Scientist: The target is a bacterial CdiA-CT RNase A domain-containing protein from Clostridia.

Target sequence: MVDLFADVPEGITLNTLQTIRRNLDQVGLYGGHTLRKHTDIQILALKSRLTKEDIRYATSYWDVEVANAVVSGIMRQFFDSSIAAWLKYKGSDWISLIGQFPQTVGYGFRKGEEKLEENLRKACLVLIKDADADWGFRILTSYPMFEGQERRRG

Starting minibinder: MSRKERKKAAVEASPDLSDDAKEYILEIIDKGINGLPPPEPGGFVLTPEQHLALIAIKKQLDEEDQ

Here is the predicted structure of the unmutated complex.
Amino acid sequence: MVDLFADVPEGITLNTLQTIRRNLDQVGLYGGHTLRKHTDIQILALKSRLTKEDIRYATSYWDVEVANAVVSGIMRQFFDSSIAAWLKYKGSDWISLIGQFPQTVGYGFRKGEEKLEENLRKACLVLIKDADADWGFRILTSYPMFEGQERRRG
Amino acid sequence: MSRKERKKAAVEASPDLSDDAKEYILEIIDKGINGLPPPEPGGFVLTPEQHLALIAIKKQLDEEDQ
């Protein structure tokens, strides 16, 4: 379980940040197995998750190429701002990032609704600090989002 | 005031946290949980701006504790 307020070691040097920045297009490829868990998921499996888990939405990326492009896009959008600030501060173990895209990135269901939504254009990327990772962090998870998932009710 | 109490007050006063984000974060603090799993698909998701607001709060608390 990730501790939202736990102290972590001083993270990333300036030189490391510049190296990551130069290689942002490749970051999505390193999320491989993690991204596949949320990619090309069968409709019945999504419905099963909503029945078995206490969650409001179940979603999937269209395919691995879309998932990788989404991750790279979010990394590029937030690297010099939110991600860099997060990496420099030792007191935050993970960060969630939300991207908005001109094309659909996946599909899914709201709990209690039969209609498949195929027009999802938002996605979440969660990064977690990891001292054993090449860049001091890794992709924890990533998936398409419904509009309004950043609200607790609705 | 304890660090926990100062954290709750800073969260409640933050102009950069939505009411939903405040509610979520205050629940974590009140339960004494040192870690929630990151959001699951279908779970509540903090925006990157809200994460930065939390970082700013934690930095301020760290400065006060020195």

The structures and outcomes discussed here are a model's predictions, plausible but unverified by measurement.

Is the combination G42I, L46V, L54Y and D62N deleterious to binding?

Colleague: Yes, it is predicted to be strongly deleterious. In the starting binder, our baseline, Leu46's backbone hydrogen-bonds to target Ser96 and Asp62 to target Tyr89, while Gly42 grazes the target and Leu54 makes no lasting contact. The variant has no reliable placement, so no single edit can be blamed.

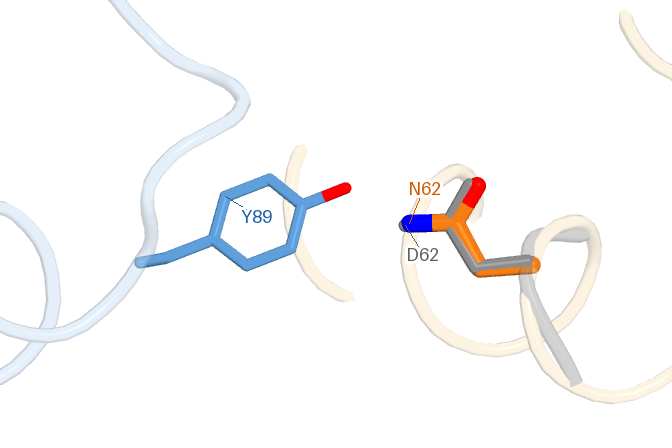
D62N overlaid on the baseline pose near target Tyr89, with the old side chain gray, the new one orange and the target blue. Only one of the repeated predictions is pictured each time, with dashes for its possible hydrogen bonds; the description keeps to bonds found in a majority of the models.

Scientist: Should G35E, P41K, H51M and I55Y together be considered a downgrade?

Colleague: Yes, a large predicted downgrade, with no dependable pose. Binder Pro41 normally rests against target His38 and Tyr143, and binder His51 hydrogen-bonds to target Ser96. Methionine cannot replace those polar bonds, which may contribute.

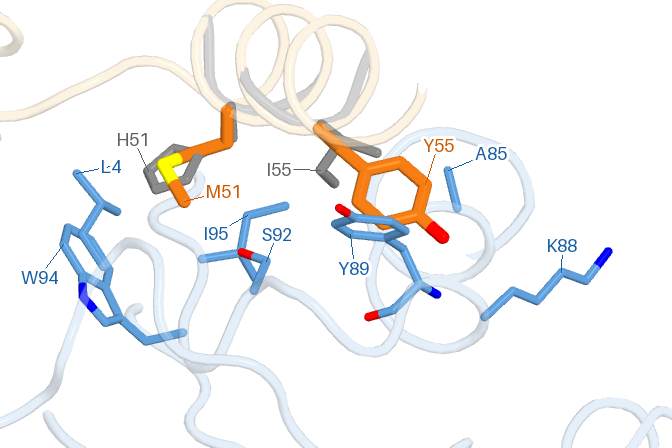
H51M and I55Y overlaid on the baseline pose near target Tyr89, Trp94 and Ile95.

Scientist: Which way does binding move with L36F, F44L, I55L and K59E?

Colleague: Downward: predicted binding deteriorates, and the pose is uncertain. Binder Phe44 lies against target Glu150, Arg151 and Arg152. Leucine may cover that stretch less well than a flat ring, though its effect is not isolated.

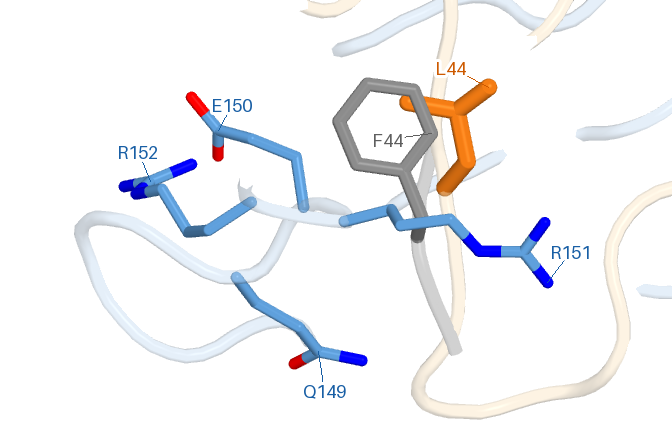
F44L beside target Glu150, Arg151 and Arg152.

Scientist: Is the set I33R, H51N, I55M and K59M deleterious?

Colleague: No, it is predicted to be highly advantageous, and all four edits enter the baseline. Binder Asn51 gives up histidine's contact with target Trp94 but keeps the hydrogen bonds to Ser96. Binder Met55 retains target Trp86 and Tyr89 and adds Ser92, which also gains a hydrogen bond from binder Lys58. Binder Met59 still meets target Tyr89, and position 33 stays out of steady contact. A compact polar residue and flexible methionines may seat this helix better, but the credit belongs to the set.

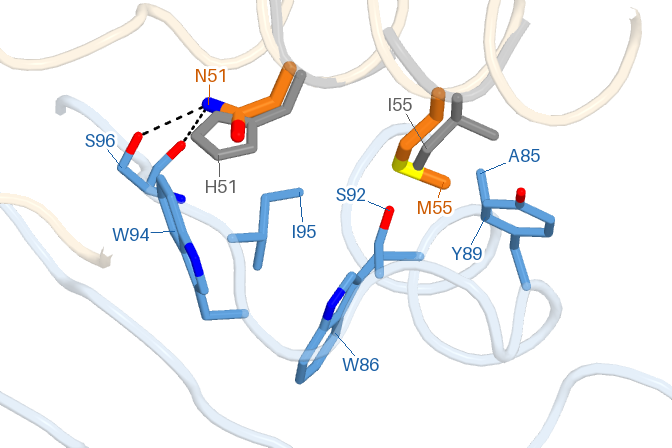
H51N and I55M among target Trp86, Tyr89, Ser92 and Ser96.

Scientist: Would G43A, V45G, N51T and K58R be a downgrade from that baseline?

Colleague: Yes, a severe one in the model, leaving no trustworthy pose. Binder Val45 nestles against target Ile98, Cys124 and Met145, a nonpolar patch that glycine has no side chain to fill. The hydrogen bonds of binder Asn51 and Lys58 may also suffer.

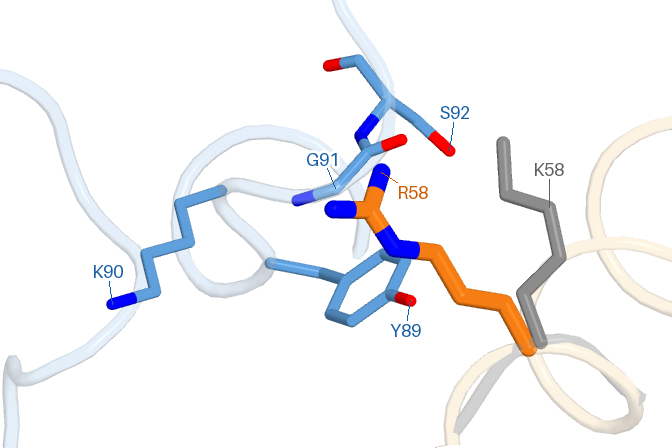
K58R overlaid on the baseline pose near target Tyr89, Gly91 and Ser92.

Scientist: What is the direction of change for D20L, L46D, L52F and K58Q?

Colleague: Sharply downward for predicted binding. Binder Asp20 touches target Arg151 and Arg152, so leucine removes a complementary charge, and phenylalanine might crowd target Ser82 where binder Leu52 sits. Without a settled pose, these remain guesses.

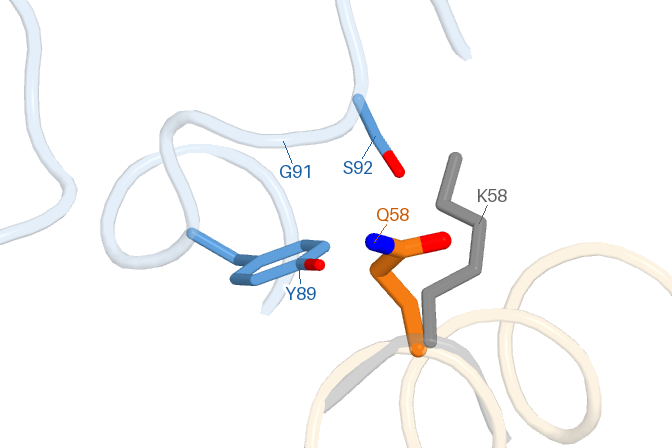
K58Q overlaid on the baseline pose near target Tyr89, Gly91 and Ser92.

Scientist: Is K58N alone deleterious?

Colleague: Yes, binding is predicted to weaken. Binder Lys58 lies along target Tyr89 and hydrogen-bonds to Ser92 and the Gly91 backbone. Asparagine keeps the tyrosine contact but loses the bonds, probably because it is too short.

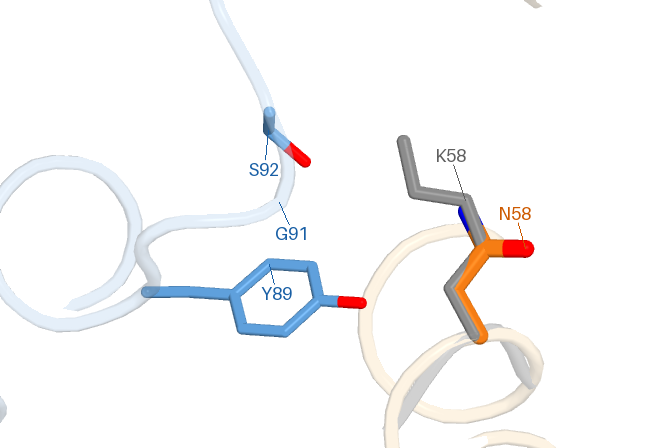
K58N beside target Tyr89, Gly91 and Ser92.

Scientist: Does the design with E23K, L36P, P39V and N51S count as a downgrade?

Colleague: Yes, a major computed downgrade. Binder Pro36 loses the backbone hydrogen bond that leucine makes to target Trp94. Binder Val39 trades target Trp94 and Val126 for Leu140, and binder Ser51 no longer bonds to target Ser96. Binder position 23 only brushes target Arg152 either way, so the lost bonds and shifted loop seem likelier causes.

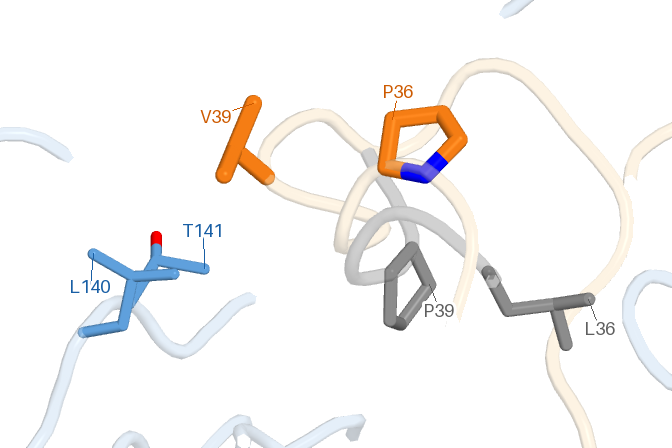
P39V and L36P near target Leu140 and Thr141, with the old binder overlaid on the new pose.

Scientist: In which direction does I28N take binding?

Colleague: Upward: predicted binding improves, and the edit joins the baseline. Neither residue at this position in the binder's second helix touches the target consistently, so the contacts do not explain the gain.

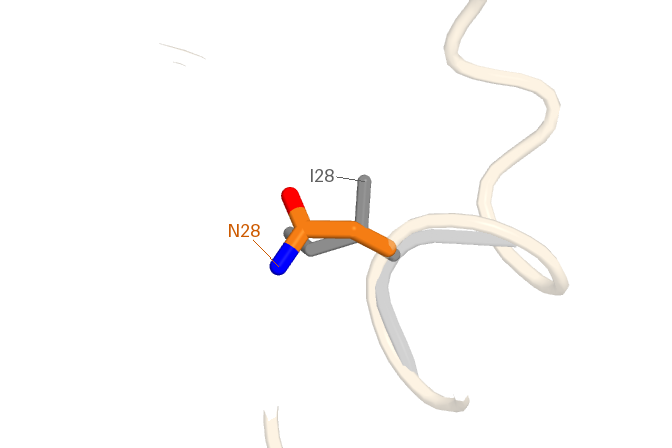
I28N, with no target residue close enough to draw.

Scientist: Are D20N, V45L, M59R and D62K deleterious together?

Colleague: Yes, very much so by prediction, and no clear pose emerges. Leucine may be too bulky for the patch that binder Val45 occupies. Binder Met59 and Asp62 both engage target Tyr89, and making both positively charged could disturb that arrangement.

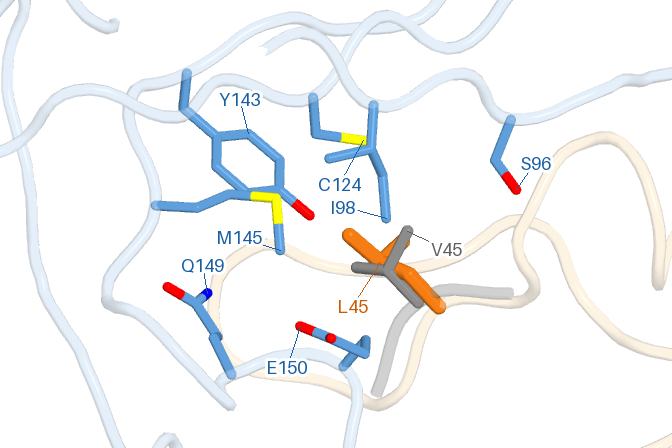
V45L among target Ile98, Cys124 and Met145.

Scientist: Is the design with E27L, L36Y, G42A and L46H a step down?

Colleague: Yes, a large predicted step down, with the placement unresolved. Leucine cannot form binder Glu27's salt bridge to target Arg152. Binder Leu36, Gly42 and Leu46 make backbone hydrogen bonds to target Trp94, Arg56 and Ser96 respectively, so replacing them might distort the loop.

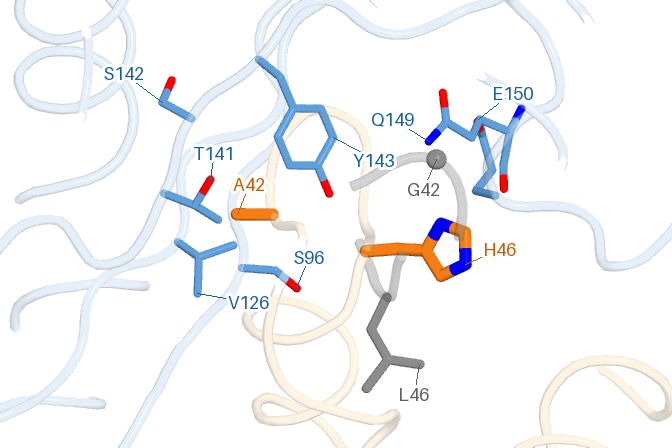
G42A and L46H overlaid on the baseline pose near target Ser96, Tyr143 and Gln149.

Scientist: Where does binding go with E23Q, P38L, F44L and L46F?

Colleague: Steeply downward in the model, without a credible pose. Glutamine lacks the charge behind binder Glu23's salt bridge to target Arg152, and the binder's Phe44 ring leaves the same site. Binder Pro38, which rests on target Trp94 and Leu140, goes too. Any of these could matter.

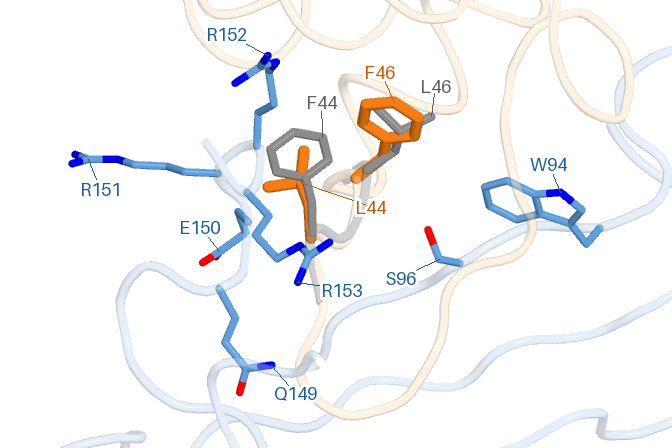
F44L and L46F near target Trp94, Ser96 and Arg152.

Scientist: Do L36Q, M55I, K58W and M59K harm binding?

Colleague: Yes, they are predicted to. Binder Gln36 gains a hydrogen bond to target Ser92 but loses the backbone bond to Trp94. Binder Ile55 lacks methionine's contact with target Ala85. Binder Trp58 and Lys59 both touch target Tyr89, but the bonds from position 58 vanish, as they do with asparagine.

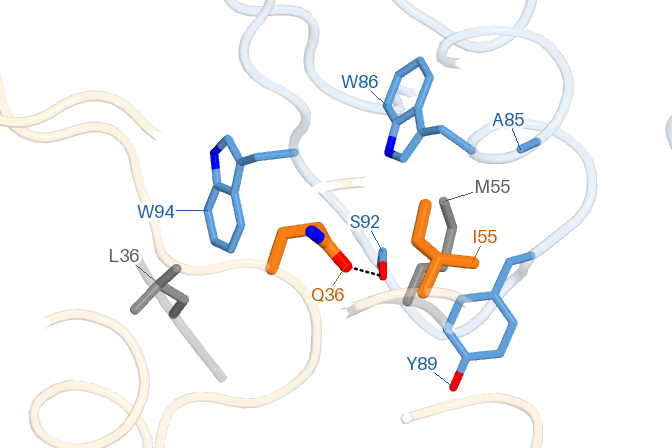
M55I and L36Q near target Ala85, Tyr89, Ser92 and Trp94.

Scientist: Should G42L be considered a downgrade?

Colleague: Yes, a large one by prediction, with no reliable pose. Binder Gly42 bonds backbone to backbone with target Arg56. That close approach may depend on glycine's small size or unusual backbone freedom.

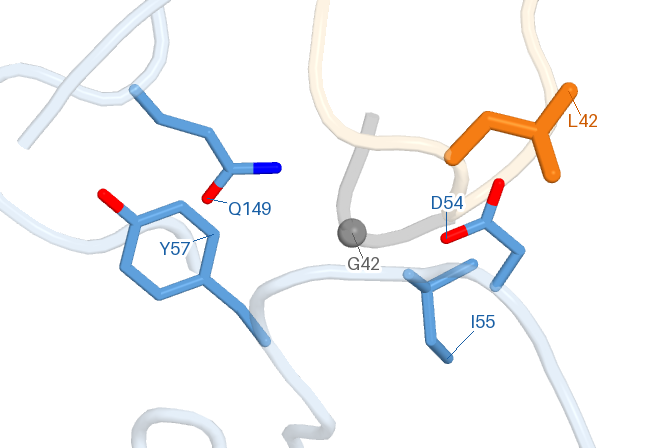
G42L overlaid on the baseline pose near target Ile55, Tyr57 and Gln149.

Scientist: Which direction follows from N34Y, E40Y, G42M and K58Y?

Colleague: Downward: modelled binding deteriorates greatly. Binder Met42 reaches target His38, Ile55, Tyr57 and Tyr143, but the Arg56 bond disappears and binder Pro41 loses its hold on target His38 and Tyr143. Binder Tyr58 forfeits lysine's hydrogen bonds, and the other new tyrosines find no steady partner. The added packing apparently fails to compensate.

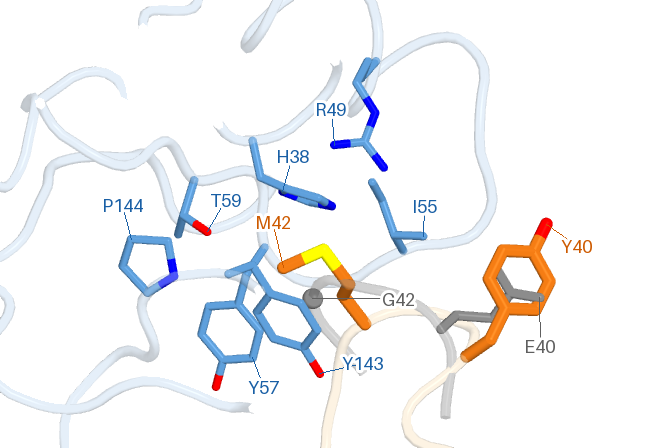
G42M and E40Y near target His38, Ile55, Tyr57 and Tyr143.

Scientist: Is G35P deleterious?

Colleague: No, it is predicted to be advantageous, and it enters the baseline. Binder position 35 has no lasting target contact before or after, yet binder Val45 gains a backbone hydrogen bond with target Gln149, and binder Thr47 meets target Glu150. Proline may stiffen the loop in a shape suited to binding.

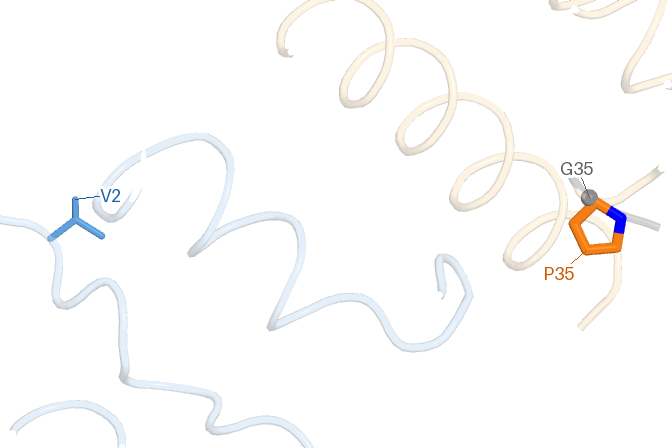
G35P with target Val2.

Scientist: Would Y24F be a downgrade?

Colleague: Yes, a predicted downgrade. Both rings lie against target Arg152 from the binder's second helix, so the contacts do not reveal why the hydroxyl matters.

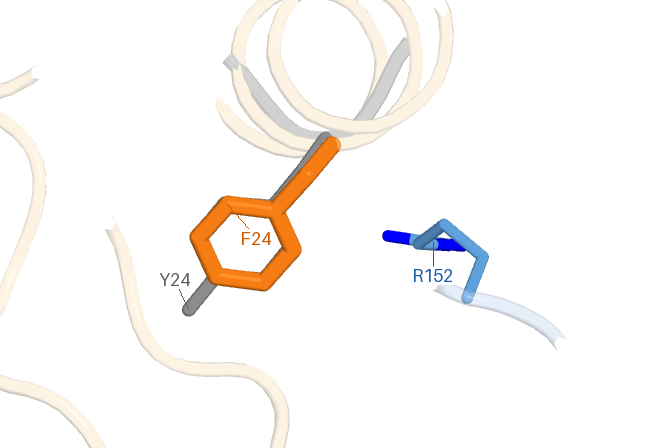
Y24F beside target Arg152.

Scientist: Which design is best overall?

Colleague: The one carrying I28N, I33R, G35P, H51N, I55M and K59M, predicted to bind far better than the start, with a confidently modelled interface.

Final sequence: MSRKERKKAAVEASPDLSDDAKEYILENIDKGRNPLPPPEPGGFVLTPEQNLALMAIKMQLDEEDQ

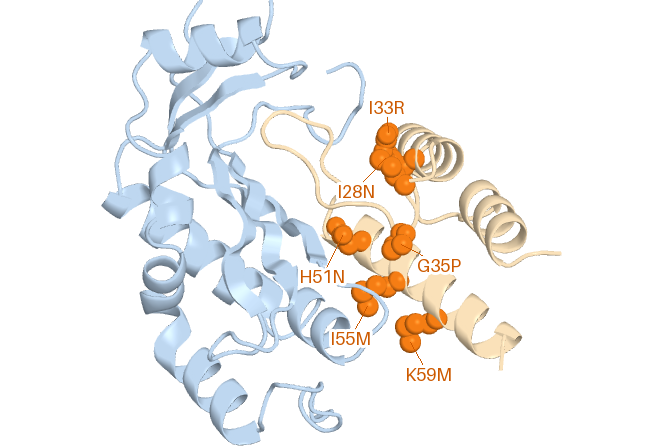
The final complex, with the target pale blue, the binder pale orange and side chains that differ from the start as orange spheres.

Scientist: What does this target want from a binder?

Colleague: Around target Arg152, the predictions favor acidic binder residues at 20, 23 and 27, with the rings of Tyr24 and Phe44. In the binder's loop, they favor Leu36, Pro38 and Pro39 against target Trp94, proline at 41, glycine at 42, and a compact valine at 45 for the target's nonpolar patch. In the binder's third helix, they favor a hydrogen-bonding asparagine at 51 facing target Ser96, methionines at 55 and 59 against target Tyr89, and lysine at 58 reaching target Gly91 and Ser92. Binder Asn28 and Pro35 help without steady contact.

Single edits argue against leucine at 42, asparagine at 58 and phenylalanine at 24. The grouped edits suggest, less firmly, avoiding lost acidic partners for target Arg152 and added bulk that comes at the cost of existing hydrogen bonds.